# Substitutions Across a Nanobody Interface with a MoaD/ThiS Family Protein

The target is a MoaD/ThiS family protein from Chloroflexota.

Target sequence: MPITVRLSDLLQTVAGIRGPLSITGHTPAECLQNLTAQYPRLRSWLYDEKGHLKPQIWLLVNGERIYATEMQRPLGEGDELFVIVAVLGG

Starting binder, a nanobody numbered sequentially along its chain: EVQLVESGGGLVQTGGSLRLSCTASGSILNFPEMGWYRQVPGTQYELVAGISRRGRIYYEDSVKGRFTISRDNAKNTLYLQMNSLKPEDTGMYYCAGLDIGLRTISWGQGTQVTVSS

Predicted complex (target, then binder):
Amino acid sequence: MPITVRLSDLLQTVAGIRGPLSITGHTPAECLQNLTAQYPRLRSWLYDEKGHLKPQIWLLVNGERIYATEMQRPLGEGDELFVIVAVLGG
Amino acid sequence: EVQLVESGGGLVQTGGSLRLSCTASGSILNFPEMGWYRQVPGTQYELVAGISRRGRIYYEDSVKGRFTISRDNAKNTLYLQMNSLKPEDTGMYYCAGLDIGLRTISWGQGTQVTVSS
Repeated sequence: MPITVRLSDLLQTVAGIRGPLSITGHTPAECLQNLTAQYPRLRSWLYDEKGHLKPQIWLLVNGERIYATEMQRPLGEGDELFVIVAVLGG
Repeated sequence: EVQLVESGGGLVQTGGSLRLSCTASGSILNFPEMGWYRQVPGTQYELVAGISRRGRIYYEDSVKGRFTISRDNAKNTLYLQMNSLKPEDTGMYYCAGLDIGLRTISWGQGTQVTVSS
């Protein structure tokens, strides 16, 4: 099931792309695994050394934030995943 | 750019209470998703609680039943009521908000919470 994945500006630069991506996945967790498999430079930005999503990463499904306990929720056709990095400013 | 400013931190004994405030320089309605983070310096940030503009709420397991997140859109303020405080709650507490128009997340400068034994 292809899912539209959008990245914040920093993550687009890291991945070397612009605009939305079509990523196969049935859950947010699967979409992120497939995303980082296709764009390996994203892995260290999204995951810590233990393989957990970094707390500075916000995930939105259709504009609603999801949390670590929701990474296995089912996604459907037409769903959109937005991946945003929070950068702590000065 | 909208700034977020935290206040209400301090020194409190175990079992005590504090209420943190996070005031936005503009309309808090521009932040569909907000939350509180905490950090002991040199460690990873921990998400404490999150709240949406429509009132959907998330709590980290270690704070459930003790902390209450809320937002007052008329006052442009996000709150964290912290009850039954423990020494492990000690840290710098940060307010964060997603500005959907800018597609960025804003952080405040933090307010220190110290819980003594």

Every structure and every outcome below was computed by a structure prediction model; none has been tested in the laboratory.

## CDR2 and the far end of CDR3

The first variant combined R56->Y in CDR2 with I105->L in CDR3. With these two substitutions, the predicted association of the binder with the target seemed to deteriorate badly, and the starting design remained the current lead. In that design, R56 packed against target E64, formed salt bridges with target E64 and E70, and hydrogen-bonded to the backbone of target R65. I105 packed on target W58, I84 and A86. The model gave no reliable placement for the variant, so its new contacts cannot be read. Tyrosine carries no positive charge to offer the two acids, which may explain part of the loss, but the leucine was changed at the same time.

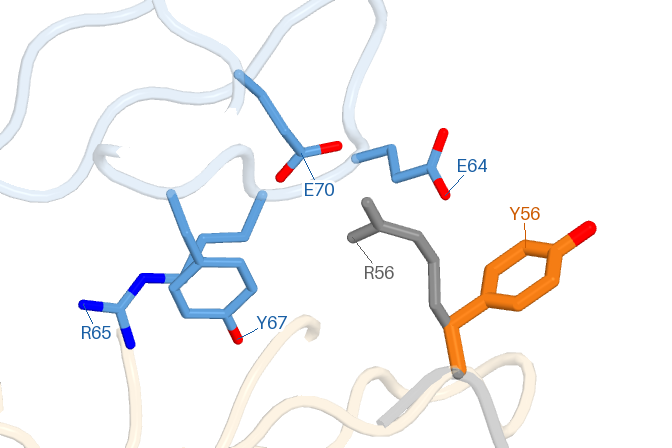
Close-up of R56->Y laid onto the earlier design's pose, with the old side chain in gray, the new one in orange and target residues E64, R65, Y67 and E70 in blue. Only one of the repeated predictions is pictured each time, with dashes for its possible hydrogen bonds; the text counts only contacts that most of the models share.

The next variant paired R103->N with I105->V, both in CDR3. For this variant, predicted affinity for the target rose relative to the current lead, and both substitutions were carried forward. R103 had packed on target F82 without a listed charged partner, and N103 kept that contact. V105 still packed on W58 and A86 but no longer on I84. Nearby, binder W107 gained packing on target V87 and a hydrogen bond to the backbone of A86. The smaller valine possibly let this edge settle more closely, though the two substitutions cannot be separated.

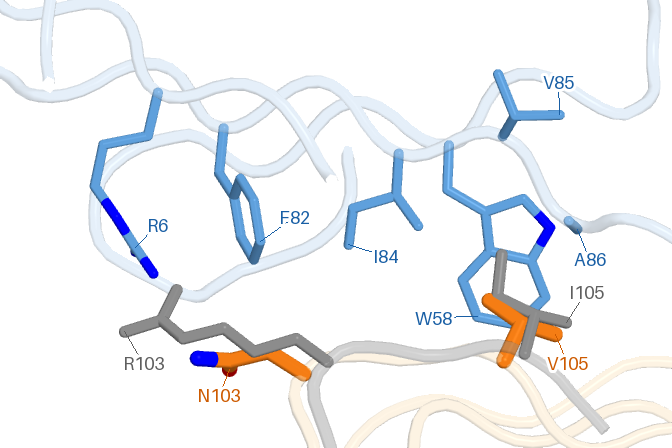
Close-up of I105->V and R103->N with target residues R6, W58, F82, I84, V85 and A86.

Y58->G in CDR2 was then tried together with G97->F in CDR3. The model said that this pair greatly weakened the interface with the target, so the current lead stood. Y58 had packed on target Y67, while G97 made only marginal contact with W58. No trustworthy pose emerged for the variant. Glycine has no side chain with which to cover Y67, and phenylalanine adds considerable bulk at position 97; either change could have contributed.

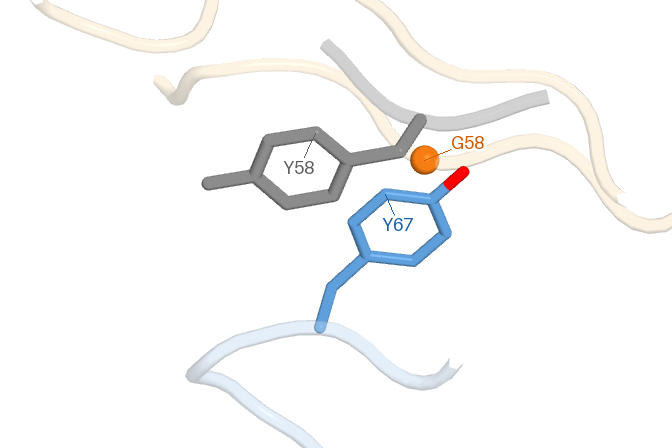
Close-up of Y58->G with target residue Y67.

The following variant carried a single substitution at the same CDR2 position, Y58->H. In this binder, it was predicted not to alter binding appreciably, and the current lead was kept. H58 packed on target Y67 just as Y58 had. Histidine is smaller than tyrosine but also has a flat aromatic ring, which probably explains why the contact survived.

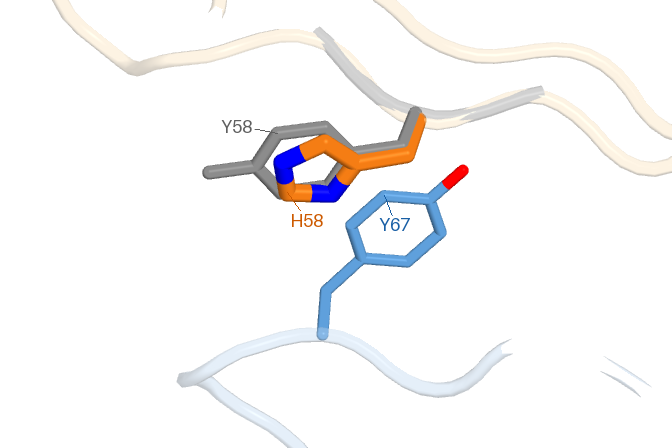
Close-up of Y58->H as a single substitution, with target residue Y67.

Y58->R came next, joined by V105->Y in CDR3. The predicted interface with the target was plausibly far less stable after this pair, and neither substitution was retained. Before the change, Y58 packed on target Y67 and V105 on W58 and A86. The variant's pose was too uncertain to show what replaced those contacts. Tyrosine is much larger than valine and arginine replaces an aromatic ring with a charged chain, so a poor fit at either site is possible.

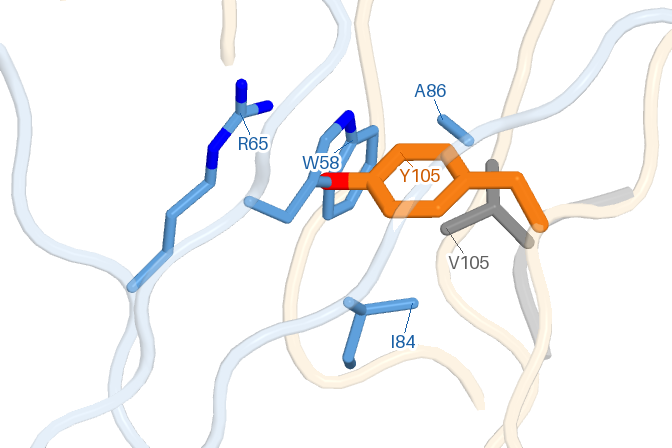
Close-up of V105->Y laid onto the earlier design's pose, with target residues W58, R65, I84 and A86.

## CDR1 beside CDR2

P32->L in CDR1 was combined with Y58->H in CDR2. With this pair, the predicted association with the target seemed to improve, and both substitutions entered the current lead. P32 had made no steady contact, whereas L32 packed on target L60 and G63. H58 kept its packing on Y67. Binder E33 gave up its packing on W58 and its hydrogen bond to the R65 backbone, but gained a salt bridge with R65 and a hydrogen bond to Y67. Y45 added packing on P55, while Y37 lost its hydrogen bond to the P55 backbone. Since Y58->H alone had been level on the same background, the gain points to the greasy leucine or to the pair acting together.

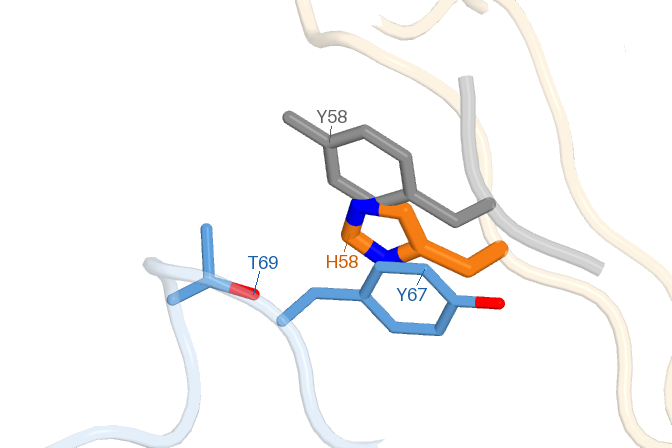
Close-up of Y58->H from the pair with P32->L, with target residues Y67 and T69.

The reverse substitution L32->P was then tested with H58->A. For this variant, predicted affinity for the target fell relative to the current lead, which stayed in place. P32 made only slight contact with target G63, losing the leucine's packing on L60. A58 still packed on Y67, but alanine offers a much smaller surface than histidine. Reduced nonpolar contact at position 32 is a likely factor, with the share due to position 58 unresolved.

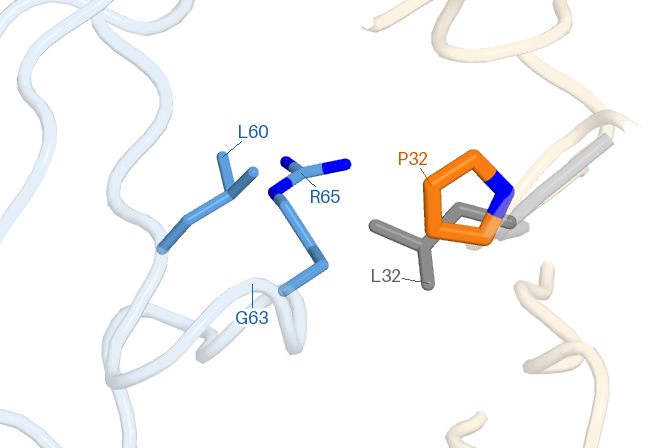
Close-up of L32->P with target residues L60, G63 and R65.

## Charged contacts around the target's R65

E33->D in CDR1 was paired with G50->Y in CDR2. The model said that the two substitutions severely weakened the interface with the target, and the current lead was unchanged. E33 had packed on target R65, formed a salt bridge with it and hydrogen-bonded to Y67; G50 made only slight contact with Y67. The variant's placement was not dependable. Aspartate keeps the negative charge on a shorter side chain, so it may not reach as well, while tyrosine brings new bulk at position 50.

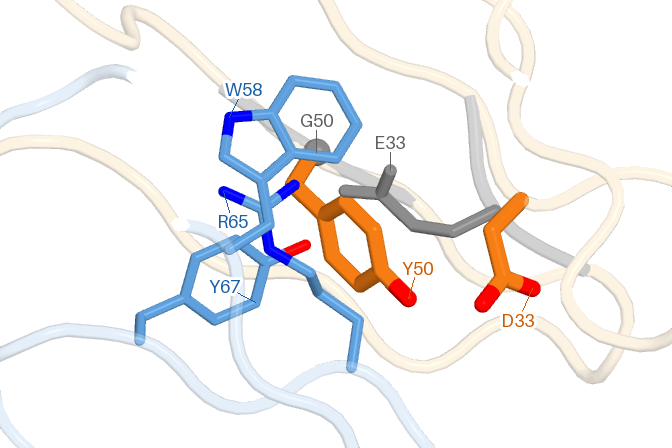
Close-up of E33->D and G50->Y laid onto the earlier design's pose, with target residues W58, R65 and Y67.

R56->W changed CDR2 alone. In this binder, the substitution was predicted to reduce binding sharply, and R56 was kept. The arginine had packed on target E64, paired with the negative charges of E64 and E70, and hydrogen-bonded to the backbone of R65. No firm pose was obtained with tryptophan. The simplest reading is that a large, uncharged side chain cannot replace those salt bridges.

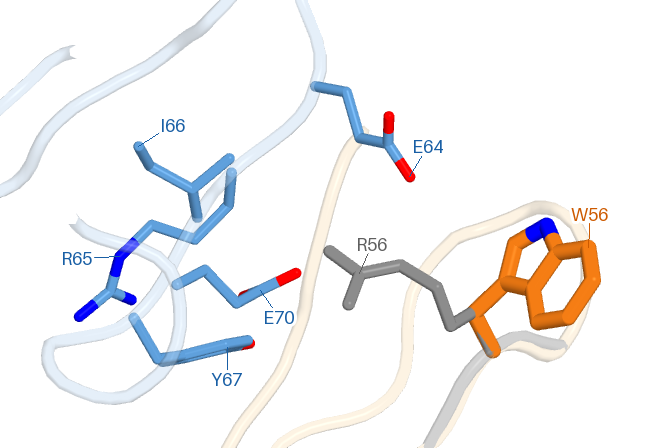
Close-up of R56->W laid onto the earlier design's pose, with target residues E64, R65, I66, Y67 and E70.

R56->K was tried together with L98->I in CDR3. The predicted interface with the target was plausibly about as stable as before, and the current lead was not replaced. K56 retained the salt bridges with target E64 and E70 but lost the packing on E64 and the hydrogen bond to the R65 backbone. I98 packed on W58 and R65, where L98 had packed on L60, and binder Y45 gained packing on W58. Keeping a positive charge at position 56 probably helped preserve the interface.

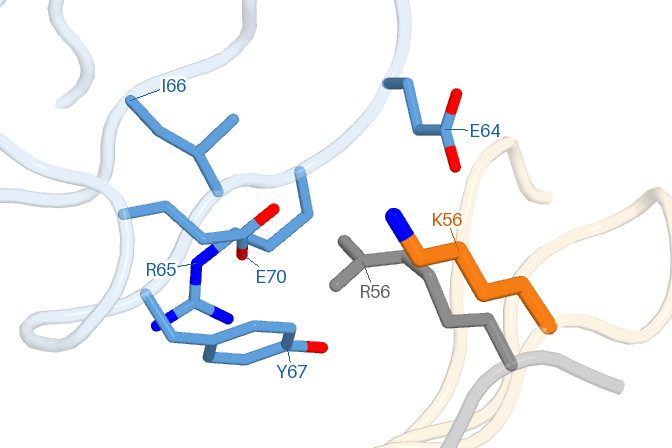
Close-up of R56->K with target residues E64, R65, I66, Y67 and E70.

## The CDR3 surface and its supporting residues

N103->Y altered a single CDR3 residue. With this substitution, the predicted association with the target seemed to improve, and Y103 joined the current lead. N103 had packed on target F82; Y103 packed on both F82 and L60. The larger aromatic side chain likely covers more of this nonpolar surface than the small polar asparagine did.

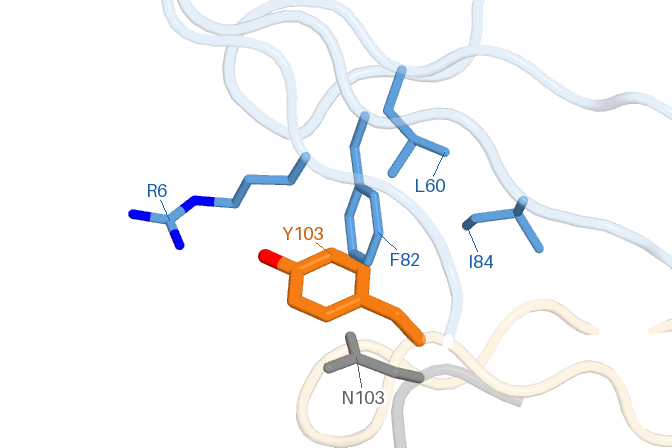
Close-up of N103->Y with target residues R6, L60, F82 and I84.

L102->T, also in CDR3, was tested on its own. For this variant, predicted affinity for the target stayed level with the current lead, which was retained. Neither L102 nor T102 had a steady contact with the target. Binder H58 gained packing on T69, without a visible overall benefit. A residue away from the target can plausibly exchange a greasy side chain for a polar one at little cost.

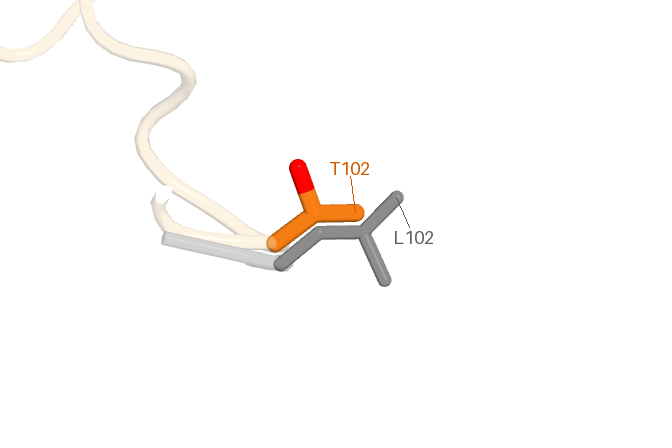
Close-up of L102->T, where no target residue is close enough to be drawn.

E33->Q in CDR1 was combined with T104->R in CDR3. The model said that this pair greatly weakened the interface with the target, and the current lead stood. Q33 still packed on target R65 but lost E33's salt bridge with it and hydrogen bond to Y67. R104, like T104, made no steady contact. A96 and L98 gained packing on W58, and L98 also reached I84, while Y45 lost a hydrogen bond to W58 and Y103 lost its packing on L60. Glutamine is neutral, so the missing charge pair is a reasonable partial explanation.

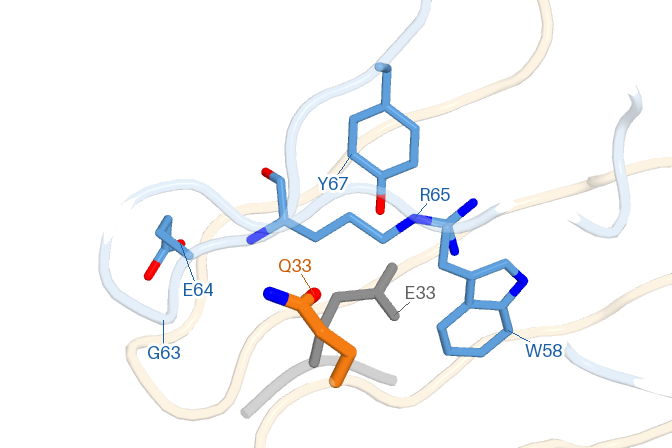
Close-up of E33->Q with target residues W58, G63, E64, R65 and Y67.

L98->Y and Y103->V exchanged two CDR3 side chains. In this binder, the pair was predicted to reduce binding strongly, so neither was adopted. Y98 packed on target L60 and I84, adding I84 to the leucine's contact. V103 kept F82 but lost L60, and E33's salt bridge with R65 disappeared. Valine is smaller and not aromatic, which fits the reduced coverage at position 103, although the effects of the two substitutions remain entangled.

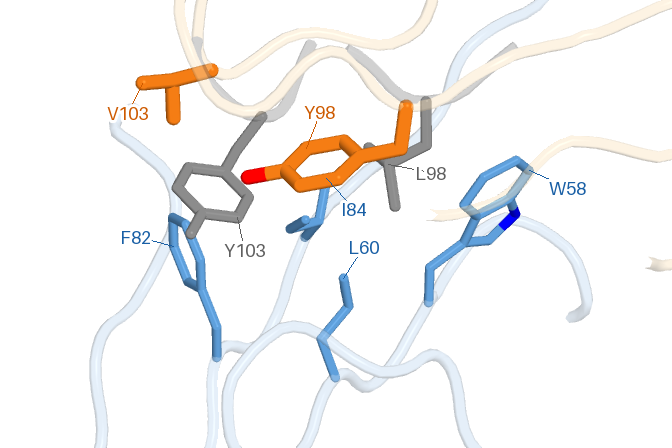
Close-up of L98->Y and Y103->V with target residues W58, L60, F82 and I84.

L32->V in CDR1 was joined by L98->F in CDR3. The predicted interface with the target was plausibly much less stable, and the current lead did not change. V32 touched L60 and G63 only lightly, as L32 did in the current lead. F98 packed on W58, L60, F82 and I84, a broader set than L98's contact with L60, and A96 gained packing on W58. Elsewhere, E33 lost its salt bridge with R65, Q44 its packing on P55 and Y45 its hydrogen bond to W58. The bulkier phenylalanine may have gained local contact at the expense of these others.

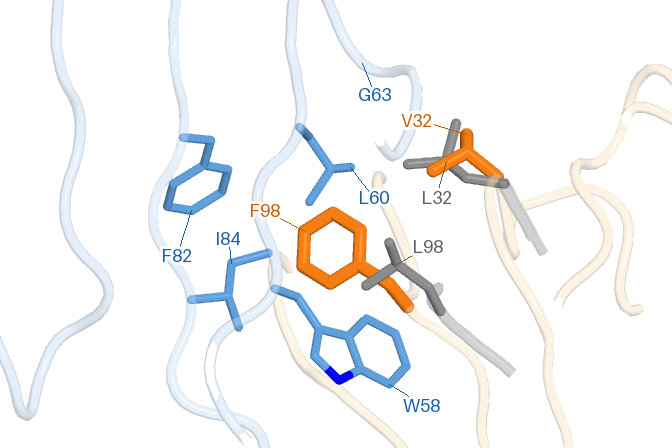
Close-up of L98->F and L32->V with target residues W58, L60, G63, F82 and I84.

A96->E and V105->E placed two acidic residues in CDR3. With this pair, the predicted association with the target seemed to deteriorate markedly, and both were set aside. E96 packed on target W58, which A96 had only grazed. E105 packed on W58, A86 and V87 and hydrogen-bonded to the V87 backbone. L98 also gained packing on W58, but Q44 lost P55, and Y45 lost P55 and Q56. Burying negative charge against largely nonpolar residues is probably unfavorable, even where contacts are added.

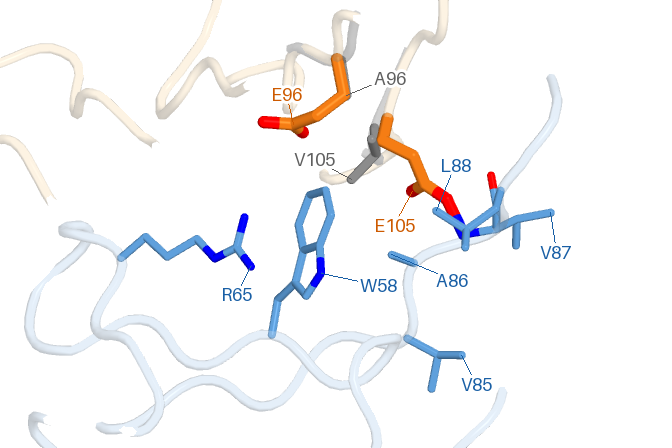
Close-up of V105->E and A96->E with target residues W58, R65, V85, A86, V87 and L88.

D99->S was paired with L102->T, again in CDR3. For this variant, predicted affinity for the target rose relative to the current lead, and both substitutions were accepted. Neither position made steady contact with the target before or after. The one listed gain was L98 packing on W58. L102->T had been level alone on the same background, so the improvement points to D99->S or to the combination; the contacts do not establish how it arose.

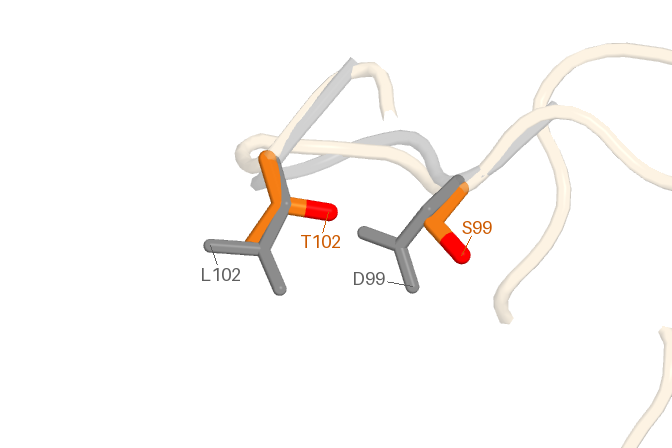
Close-up of D99->S and L102->T, where no target residue is close enough to be drawn.

## The resulting interface

This last lead was the best design overall, and its predicted binding was far stronger than that of the starting design. It carries P32->L, Y58->H, D99->S, L102->T, R103->Y and I105->V.

Final binder sequence: EVQLVESGGGLVQTGGSLRLSCTASGSILNFLEMGWYRQVPGTQYELVAGISRRGRIHYEDSVKGRFTISRDNAKNTLYLQMNSLKPEDTGMYYCAGLSIGTYTVSWGQGTQVTVSS

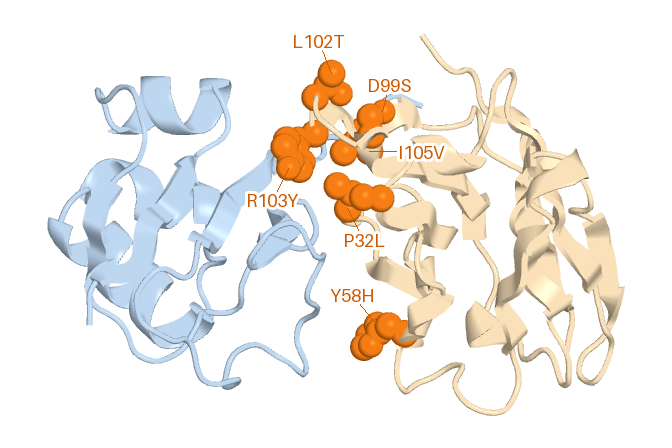
The whole final complex, with the target in pale blue, the binder in pale orange and the side chains that differ from the start as orange spheres.

## What this target wants from a binder

The predictions favor a long, positively charged side chain at binder position 56, facing target E64 and E70. Arginine served throughout; lysine held level alongside L98->I, whereas tryptophan alone was strongly unfavorable. At position 33, glutamate is the best-supported choice, pairing with target R65. Aspartate and glutamine both appeared in much weaker variants, though each had a companion substitution.

Position 58 suits an aromatic ring against target Y67: tyrosine and histidine were level. Glycine, arginine and alanine all came in weaker pairs, so their individual costs are uncertain. Leucine at position 32 is favored over proline, with some doubt because position 58 changed alongside it.

In CDR3, tyrosine at 103 has the clearest support, since it improved on asparagine alone while covering target L60 and F82. Position 98 favors a medium-sized aliphatic side chain; the variants with tyrosine or phenylalanine there did poorly despite added local contacts. Valine at 105 suits the surface around W58 and A86, while leucine, tyrosine and glutamate there all occurred in poorly predicted pairs. Serine at 99 with threonine at 102 is worth keeping, even without direct contacts to explain it.

The framework also carries much of the interface: Y37, Q44, Y45, L47, Y94 and W107 contact the target in the final design. They were never substituted, so the predictions support retaining them without showing which alternatives might work. The main things to avoid are losing the charges at 33 and 56, placing acids against the nonpolar surface, and judging a substitution by its own new contacts while overlooking those lost elsewhere.